# A nanobody on the helical face of pyruvate synthase

The surface this nanobody covers is mostly helical. One target helix presents acidic, basic and hydrophobic side chains in close succession, with other helical segments and a short loop beside it. The target is pyruvate synthase from the DPANN group of archaea, possibly a single domain of the enzyme. All structures and binding outcomes here come from computational prediction, and none has been measured.

Target sequence: MAKKIQEKMISIRLHGRGGQGVKKAAQILARAAYLAGYFTQDFALYGAERRGAPVTSFVRLDKKPIGTRGYVWNPDFIIVLDDTLELSCHLKGRKKTTKELINTARDLKLDVEYCKVDATGVAVQVIGRNIPNIALLGAFVKIFKEIDMDHLAKAVEIELGKKHPEAVKKNLQAAEICYDKVVC

Starting nanobody: QVQLVESGGGLAKPGGSLRLSCVATGTIFSEYIAGWYRQAPGKDRELVAEIYVLGGIYYADSVKGRFTISRDDAKNAVYLQMSDLKSEDTAVYYCNIRSRWSRVPGGENYNYWGQGTRVTVSS

In silico complex, binder last:
């Protein structure tokens, strides 16, 4: 049977802490989906954020214009950049069909299925810094069939390429490794 | 038919160096993830180092800083420069290449192994 064409809006919720590039990850992911031919929307929760505080960003994509606004209470996909977050933070509103990807080197004791990759470890080794947000998106592309690595690569180039072409290369190298190493 | 041939193994003293080579025939090497794995007697095969299509390199913690992987796509070759050798590095070393991804559902995932080259580190 041929791959089913996506028929409804897809919603993605991203979780991390202030300073971890959660908003940037959402922006890059939305751009990758736009390059793949979707109408897209991304936004972050803004407020008096402190470094280290839990933060959330959202991406929506659809084949038709998006009229929905506000929080993604029941996401199709959850991406977690920081495995120190309280479980209630990222599991809230999860559906049975929700797919979850967690940046962790550990085997977390969760009652739900999730995919994992040590994107932090890969980013430190390949990029030389603890900036795993784009590396983690590489793992997400393996899970998320609506975009491919070429879409992600182009999105990263657009977002980083003018100022830091070396950062583009290193982030894409880390993303390729995380794509390969993600375990579900 | 894809074949991988390893060479460069042998006997070394602690602190010494060896250079392993792996040459592939029957394929285009640049389209694969290439790596080195090792298996000590009585132990499971373990990762040593990998080099990815975009040029990213990943090392096992046990060899980081001592070993260097590289590739030469024009020669269909991958190399492992081993420095500061320790007795714990004694193993059979295997060359591996494998697919990045499948572009179709149910598509082939290629995974090829060499026969191995023995490295012994002893005083």
């Amino acid at each position: 049977m041929a791959k089913k064409i996506q028929e409804k809006m897809i919603s993605i919720r991203l979780h991390g802490r202030g300073g971890q590039g959660v908003k940037k990850a959402a922006q890059i992911l939305a751009r990758a989906a736009y390059l793949a031919g979707y109408f897209t929307q991304d936004f972050a929760l803004y407020g008096a954020e402190r470094r280290g505080a839990p933060v959330t960003s959202f991406v929506r994509l659809d084949k038709k214009p998006i009229g929905t606004r506000g929080y993604v209470w029941n996401p199709d996909f959850i991406i977690v950049l920081d495995d120190t977050l309280e479980l209630s933070c990222h599991l809230k509103g999860r559906k049975k069909t929700t797919k979850e990807l967690i940046n962790t080197a550990r085997d977390l004791k969760l009652d739900v299925e999730y995919c994992k990759v040590d994107a932090t470890g890969v980013a430190v080794q390949v990029i030389g810094r603890n900036i795993p947000n784009i590396a983690l998106l590489g793992a997400f592309v393996k899970i998320f069939k609506e975009i491919d690595m070429d879409h992600l690569a182009k999105a990263v180039e657009i977002e980083l390429g003018k100022k830091h072409p070396e950062a583009v290369k290193k982030n894409l190298q880390a993303a390729e490794i995380c794509y390969d190493k993600v375990v579900c | 038919q894809v074949q991988l041939v390893e060479s460069g193994g042998g006997l070394a003293k602690p602190g010494g160096s060896l250079r392993l080579s792996c040459v592939a025939t029957g394929t285009i090497f640049s389209e694969y993830i290439a790596g080195w794995y090792r298996q000590a007697p009585g132990k499971d095969r373990e990762l040593v180092a990998e080099i990815y299509v975009l040029g990213g390199i990943y090392y096992a913690d046990s060899v980081k800083g001592r070993f260097t992987i590289s590739r030469d796509d024009a020669k269909n070759a991958v190399y492992l420069q081993m420095s500061d050798l320790k007795s714990e590095d004694t193993a059979v070393y295997y060359c591996n290449i494998r697919s990045r991804w499948s572009r179709v559902p149910g598509g082939e995932n290629y995974n090829y192994w060499g026969q191995g080259t023995r490295v012994t580190v002893s005083s």

Residues are numbered sequentially along each chain, without an antibody numbering scheme. At the start, the binder's CDR2 lies along the target helix running from Leu172 to Lys181 and reaches across to Gln125. The binder's CDR3 meets the same helix at Glu176, Tyr179 and Asp180. Each round mutates the current lead and is compared with it.

## CDR3 beside the target's Tyr179

Round 1 introduces Ile57Arg, Trp101Asn and Val104Arg, and the design ranks better. In CDR3, Trp101 gives up its packing against the target's Tyr179, and the smaller Asn only grazes Lys142, Tyr179 and Asp180. Neither new arginine makes a firm contact, and the binder's Ile33 loses its packing on the target's Asp180.

The visible gain comes from the binder's unchanged Arg103, which now hydrogen-bonds to the target backbone at Val141 and Ile147. Arginine suits such a site because it can donate to several carbonyls at once. Removing the bulky Trp may let the loop settle there, though no mutation is tested alone. All three carry forward in the current lead.

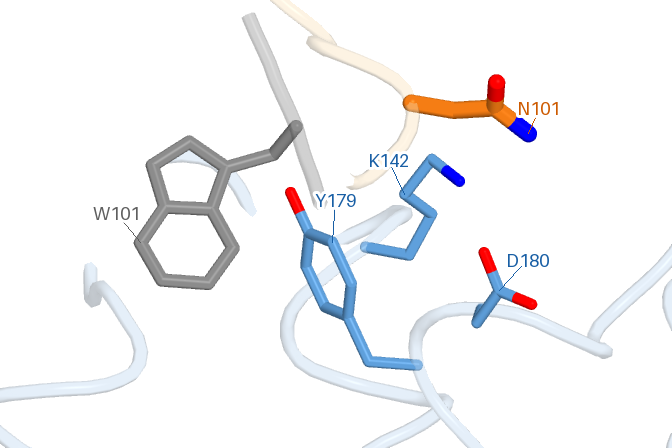
Trp101Asn near the target's Lys142, Tyr179 and Asp180, with the old side chain in gray, the new one in orange and target residues in blue. Each close-up shows one of several predicted models, with close polar atoms joined by dashes; the text goes by what most predictions agree on, which may be fewer bonds.

## CDR2 along the main helix

With Val53Lys, Leu54Lys, Tyr59Asn and Arg103Asp, round 2 ranks far worse. Lys54 keeps the backbone hydrogen bonds to the target's Gln173 and Glu176 but loses leucine's packing on Leu172 and Gln173. Position 53 loses its backbone bond to Glu176, while Asn59 retains the one to Gln125. In CDR3, Asp103 cannot donate to carbonyls as arginine does, and Arg100 loses its salt bridge to the target's Glu176. Placing lysines near that glutamate produces no new salt bridge.

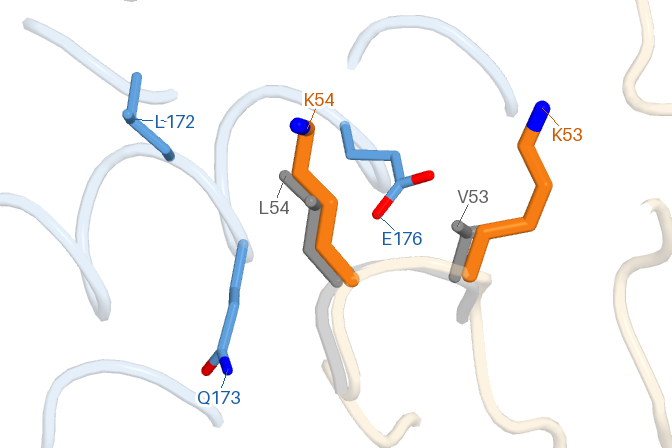
Leu54Lys and Val53Lys beside the target's Leu172, Gln173 and Glu176.

Round 3 tries Glu31Lys, Tyr58Ile and Arg103Asn and ranks about the same, so the current lead stays. Position 31, in CDR1, has no steady contact with either charge. Ile58 preserves the tyrosine's packing on the target's Val122, Gln125 and Ile177, missing only Lys181, which suggests that an aliphatic side chain is enough here. Asn103 lets go of the target altogether. Either the bonds made by Arg103 are dispensable or another mutation offsets their loss.

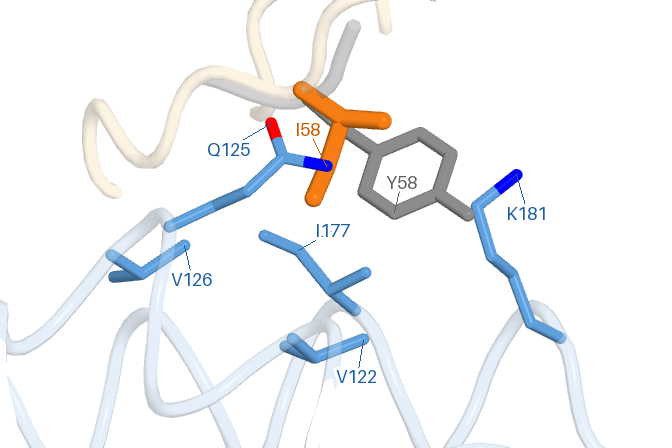
Tyr58Ile among the target's Val122, Gln125, Val126, Ile177 and Lys181.

The combination in round 4, Ile33Val, Tyr58Glu and Tyr59Glu, ranks far worse. Glu58 forms a salt bridge with the target's Lys181, but the binder's Glu50 loses its own bridge to that lysine. Glu59 no longer hydrogen-bonds to the target's Gln125, and framework residue Lys64 also comes away from it. Val33 gives up only a marginal contact. A plausible reading is that the new carboxylates crowd a partly hydrophobic patch whose lysine already has a partner.

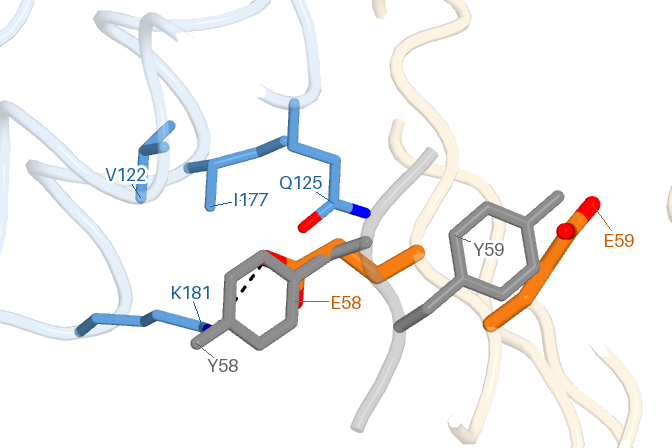
Tyr58Glu and Tyr59Glu near the target's Val122, Gln125, Ile177 and Lys181.

Round 5 makes Tyr52Glu, Leu54Phe, Tyr58Val and Arg100Tyr; the result ranks far worse. The nanobody is modelled on a different surface, with Phe54 against target residues including Arg13, Phe58 and Trp73. At the original site, the binder's Tyr52 packs on Glu176, Ile177 and Asp180 and hydrogen-bonds to Asp180. A glutamate there would put negative charge between two acids, just as Arg100Tyr removes a favorable positive charge. That may explain the departure.

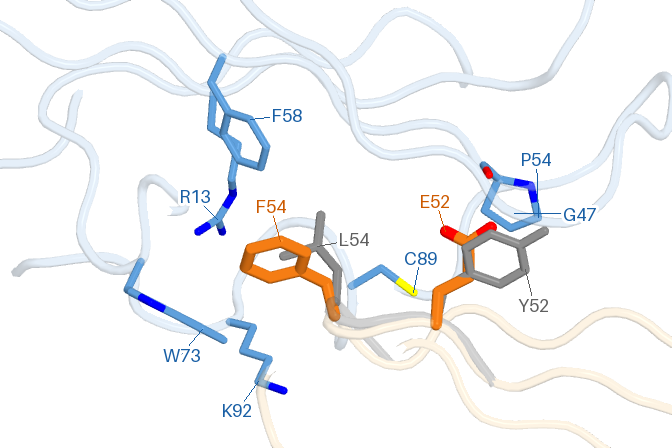
Leu54Phe and Tyr52Glu, with the old binder laid onto the new pose, near the target's Arg13, Pro54, Phe58 and Trp73.

## The charged pairs and the target loop

Glu50Thr, Arg98Gly and Arg103Gly make up round 6, which ranks far worse. The binder's Glu50 and Arg98 form complementary salt bridges with the target's adjacent Lys181 and Asp180, and both bridges vanish. Gly103 also loses the bonds to the backbone of the target's Val141, Phe144 and Ile147. Since round 3 tolerates losing those bonds, the missing charge pairs are the likelier cause, although two new glycines could also loosen CDR3.

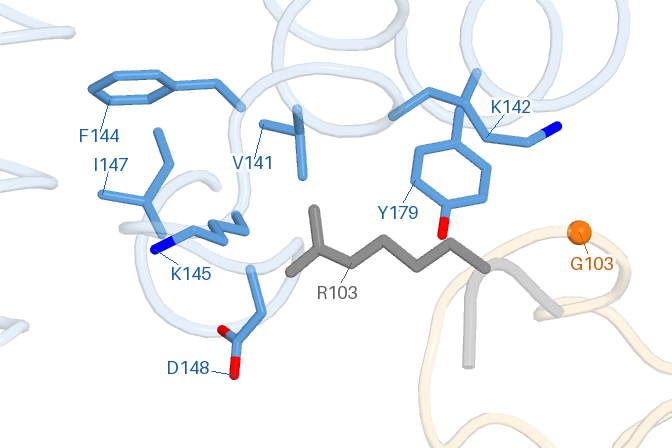
Arg103Gly beside the target segment from Val141 to Asp148, with Tyr179 also drawn.

Round 7 combines Tyr58Ala, Arg103Asn, Gly107Ser and Glu108Arg and ranks worse. As Asn103 withdraws, the binder's Arg104 takes over the hydrogen bonds to the target's Val141 and Ile147. Positions 107 and 108 make no steady contact before or after. The clearer loss is in CDR2, where Ala58 no longer packs on the target, and the binder's Tyr59 and Lys64 both release Gln125. Alanine is probably too short to support this edge of the interface.

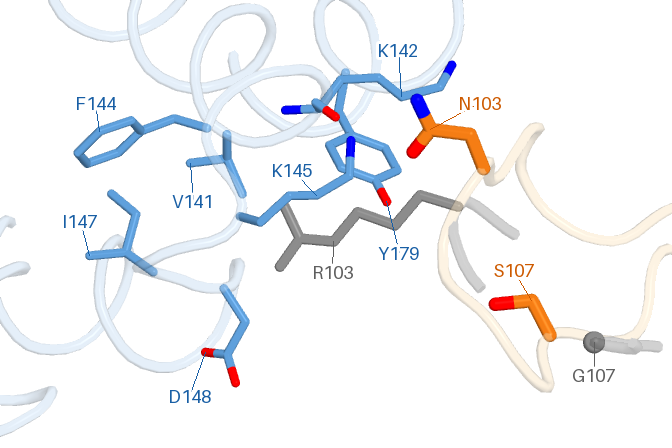
Arg103Asn and Gly107Ser, with the target's Val141, Lys142, Phe144 and Ile147 among the residues drawn.

In round 8, Glu50Leu, Tyr52Met, Leu54Tyr and Tyr59Asn give a design that ranks far worse. No reliable binding pose emerges, so only the old contacts can inform an explanation. Leu50 cannot form a salt bridge with the target's Lys181, and Met52 lacks the hydroxyl that tyrosine offers to Asp180. Together these changes plausibly remove much of what orients CDR2.

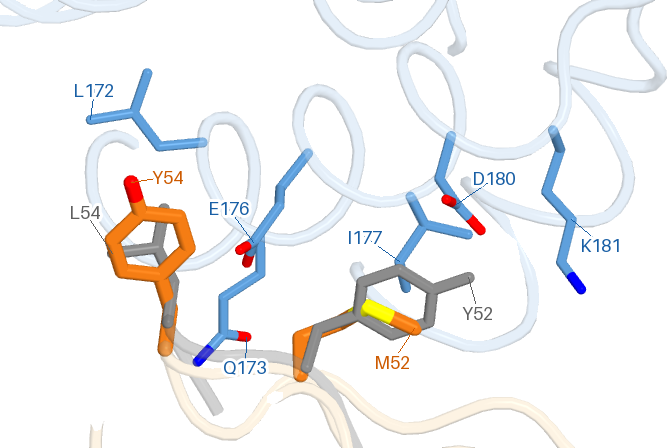
Leu54Tyr and Tyr52Met laid onto the earlier design's pose, along the target helix from Leu172 to Lys181.

Round 9 tests Glu50Trp, Val53Tyr and Arg98Ser, and it too ranks far worse, again without a dependable pose. As in round 6, both partners of the target's Asp180 and Lys181 are gone. Large aromatic rings are unlikely to make up for charge pairing, and they may also crowd the binder's approach to the helix.

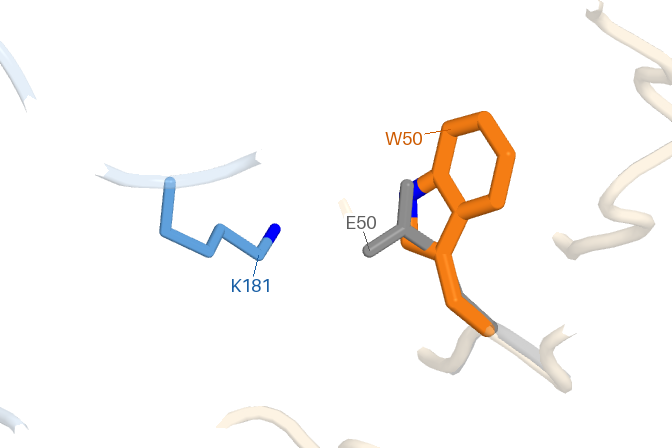
Glu50Trp laid onto the earlier design's pose, next to the target's Lys181.

## Where both loops meet the target

Round 10 brings together Tyr58Ile, Ser99Thr, Arg103Asn and Gly107Glu, and it ranks better. Ile58 packs on the target's Gln125 and Ile177, a smaller footprint than the tyrosine's. Asn103 only brushes Lys142, while the binder's Arg104 hydrogen-bonds to the backbone of Val141, Phe144 and Ile147. The binder's Arg100 trades its salt bridge to Glu176 for packing on Tyr179, and Asn101 makes backbone hydrogen bonds with Lys142 and Asp180.

Round 3 also contains Tyr58Ile and Arg103Asn without improving the rank. Thr99 and Glu107 make no steady target contact, so they may help by shaping CDR3, but the contacts cannot establish this. All four mutations pass into the current lead.

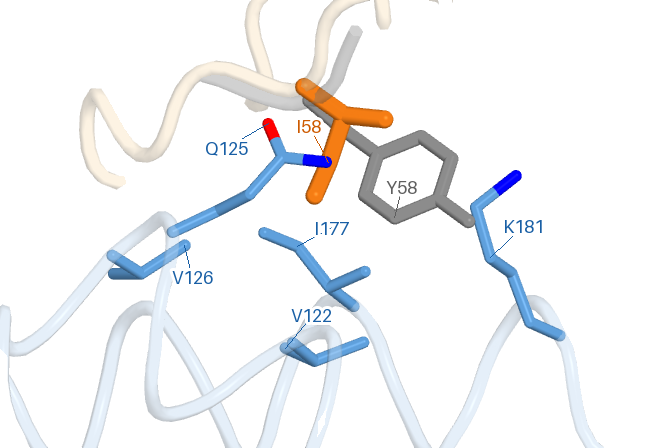
Tyr58Ile facing the target's Val122, Gln125, Val126, Ile177 and Lys181.

After Val53Tyr, Gly56Ile, Tyr59Lys and Arg100Tyr in round 11, the design ranks far worse and cannot be placed with confidence. In the current lead, Gly56 passes close to the target's Val126, Gln173 and Ile177, where a branched side chain may not fit. The round also alters binder residues that contact Glu176, Gln125 and Tyr179, so the cause remains open.

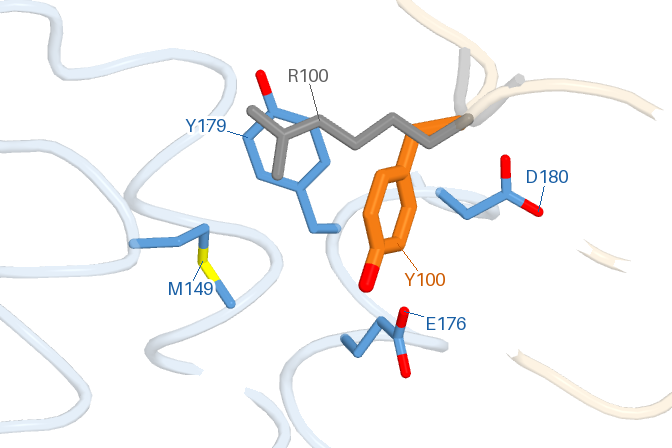
Arg100Tyr laid onto the earlier design's pose, near the target's Met149, Glu176, Tyr179 and Asp180.

Round 12 introduces Tyr52Phe, Leu54Val, Gly56Glu and Asn101Tyr. It ranks far worse, and its pose is likewise unresolved. Phe52 keeps the ring but lacks the hydroxyl for the target's Asp180, and Val54 has less reach toward Leu172. Positions 56 and 101 both gain bulk close to the target. Even the conservative-looking changes may therefore cost something, though their share is unknown.

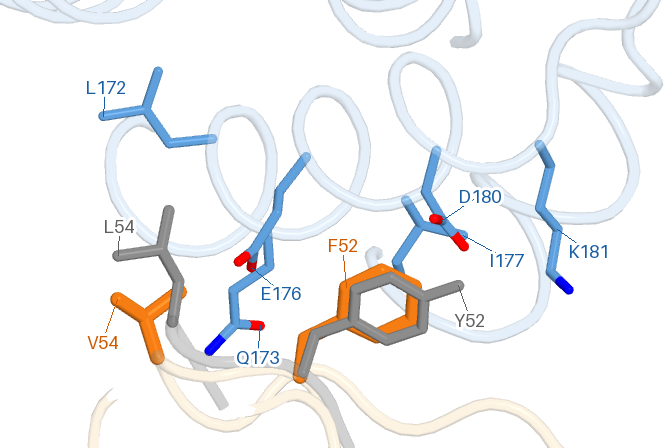
Leu54Val and Tyr52Phe laid onto the earlier design's pose, beside the target's Leu172, Glu176, Ile177 and Asp180.

## CDR3 and the rim of the site

With Ile58Tyr, Asn101Phe, Arg104Thr and Pro105Gly, round 13 ranks worse. Tyr58 regains packing on the target's Val122 and Lys181, and the binder's Arg100 recovers its salt bridge to Glu176. However, Phe101 and Thr104 make no steady contact, so CDR3 loses its hydrogen bonds to Asp180 and the segment from Val141 to Ile147. Position 105 stays off the target. The recovered contacts apparently do not make up for this loss.

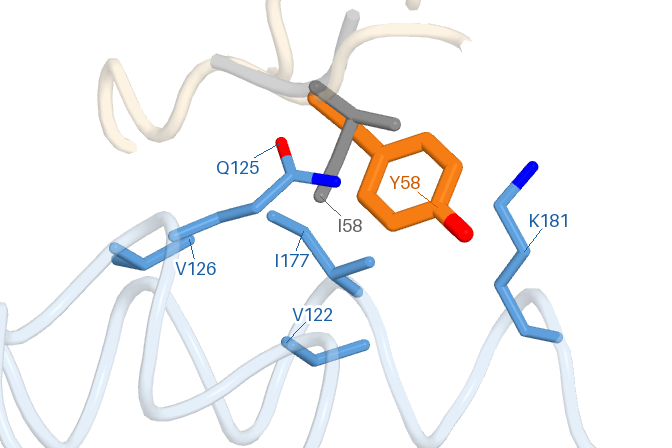
Ile58Tyr against the target's Val122, Gln125, Val126, Ile177 and Lys181.

Round 14 restores three starting residues through Ile58Tyr, Asn101Trp and Arg104Val, and it also ranks worse. Trp101 packs on the target's Met149 and Tyr179, while the binder's Arg100 leaves Tyr179 for Glu176. Val104 has no side-chain donor for the target's carbonyls. Together with round 13, this suggests that the polar contacts of Asn101 and Arg104 are worth more than added aromatic packing, although both rounds also change position 58.

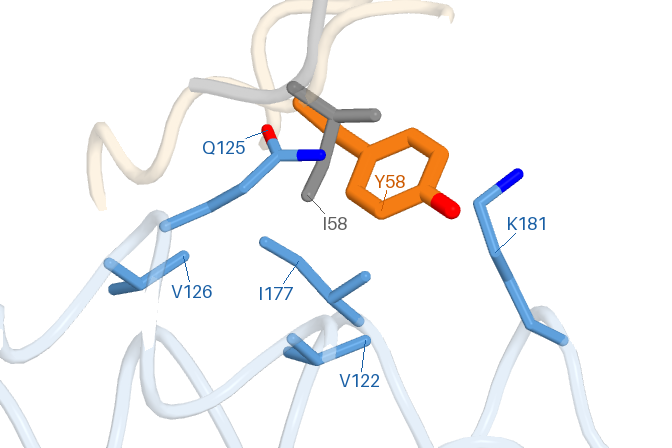
Ile58Tyr with the target's Val122, Gln125, Val126, Ile177 and Lys181 around it.

Glu50Val, Val53Tyr and Tyr59Leu follow in round 15, which ranks far worse. Val50 loses the salt bridge to the target's Lys181, Leu59 loses Gln125, and the pose shifts. Tyr53 now makes its backbone bond to the target's Gln173 instead of Glu176. The binder's Tyr52 loses its packing on Asp180, and Leu54 moves from Leu172 to Lys169. CDR2 appears to slide about one turn along the helix, perhaps because its charged anchor is gone.

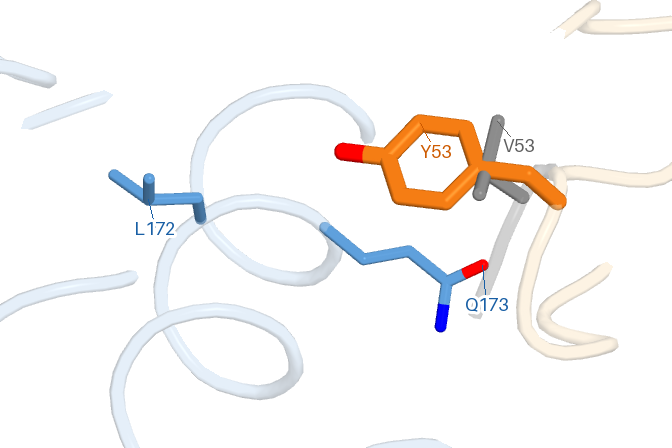
Val53Tyr, with the old binder laid onto the new pose, near the target's Leu172 and Gln173.

Round 16 applies Leu54Phe, Tyr59His and Asn101Leu, and the variant ranks worse. Phe54 reproduces leucine's packing and backbone bonds on the main helix, so the ring can be accommodated. His59 loses the backbone bond to the target's Gln125, and Leu101 loses those to Lys142 and Asp180, while the binder's Arg100 returns to Glu176. Because the lost bonds involve backbone, these side chains probably matter through how they position their loops.

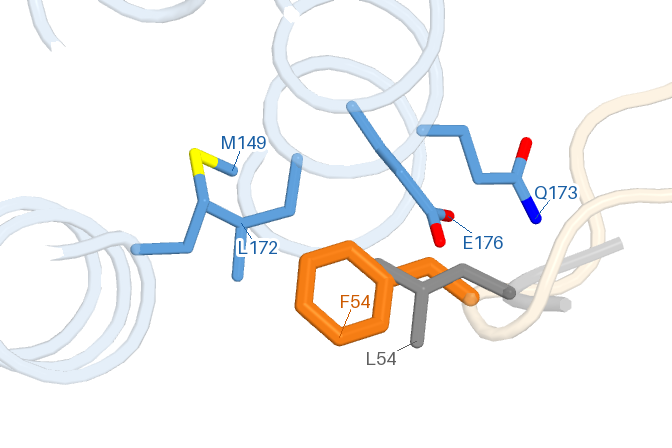
Leu54Phe with the target's Met149, Leu172, Gln173 and Glu176.

## What this surface asks of a binder

The best design is the one from round 10, which ranks far better than the start and has a confidently predicted interface. It carries Ile57Arg, Tyr58Ile, Ser99Thr, Trp101Asn, Arg103Asn, Val104Arg and Gly107Glu.

Final nanobody: QVQLVESGGGLAKPGGSLRLSCVATGTIFSEYIAGWYRQAPGKDRELVAEIYVLGGRIYADSVKGRFTISRDDAKNAVYLQMSDLKSEDTAVYYCNIRTRNSNRPGEENYNYWGQGTRVTVSS

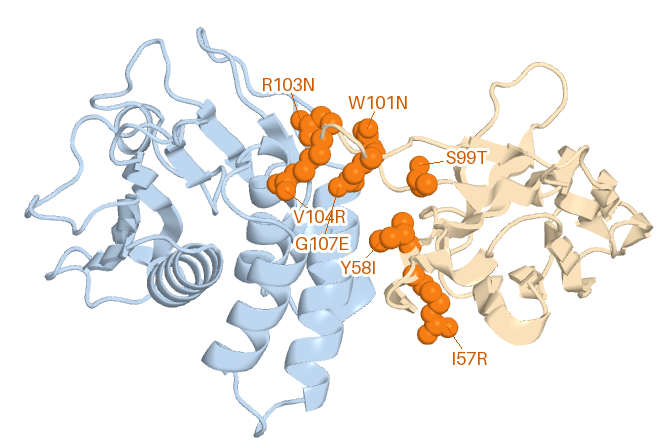
The whole final complex, with the target in pale blue, the binder in pale orange and side chains that differ from the start as orange spheres.

The predictions favor a conserved core against the main helix. The binder's Glu50 and Arg98 pair with the target's Lys181 and Asp180, and Tyr52 supplies both a ring for packing and a hydroxyl for Asp180. Val53 and Leu54 hold the CDR2 backbone against Gln173 and Glu176, with leucine also covering Leu172. Binder position 58 suits a substantial hydrophobic side chain, Ile or Tyr, over the target's Ile177, while Tyr59 and Lys64 hold Gln125.

In CDR3, the predictions favor a small polar Asn at 101 and an arginine, best placed at 104 in these designs, reaching the target backbone at Val141, Phe144 and Ile147. The salt bridge from the binder's Arg100 to Glu176 appears expendable.

Because mutations always come in groups, the cautions are inferences. The predictions argue against removing the charges at binder positions 50 and 98, replacing Tyr52 or Tyr59, putting Tyr or Lys at 53, or giving Gly56 a large side chain. They also disfavor acids at 52, 58 and 59, alanine at 58, and bulky hydrophobic residues at 101.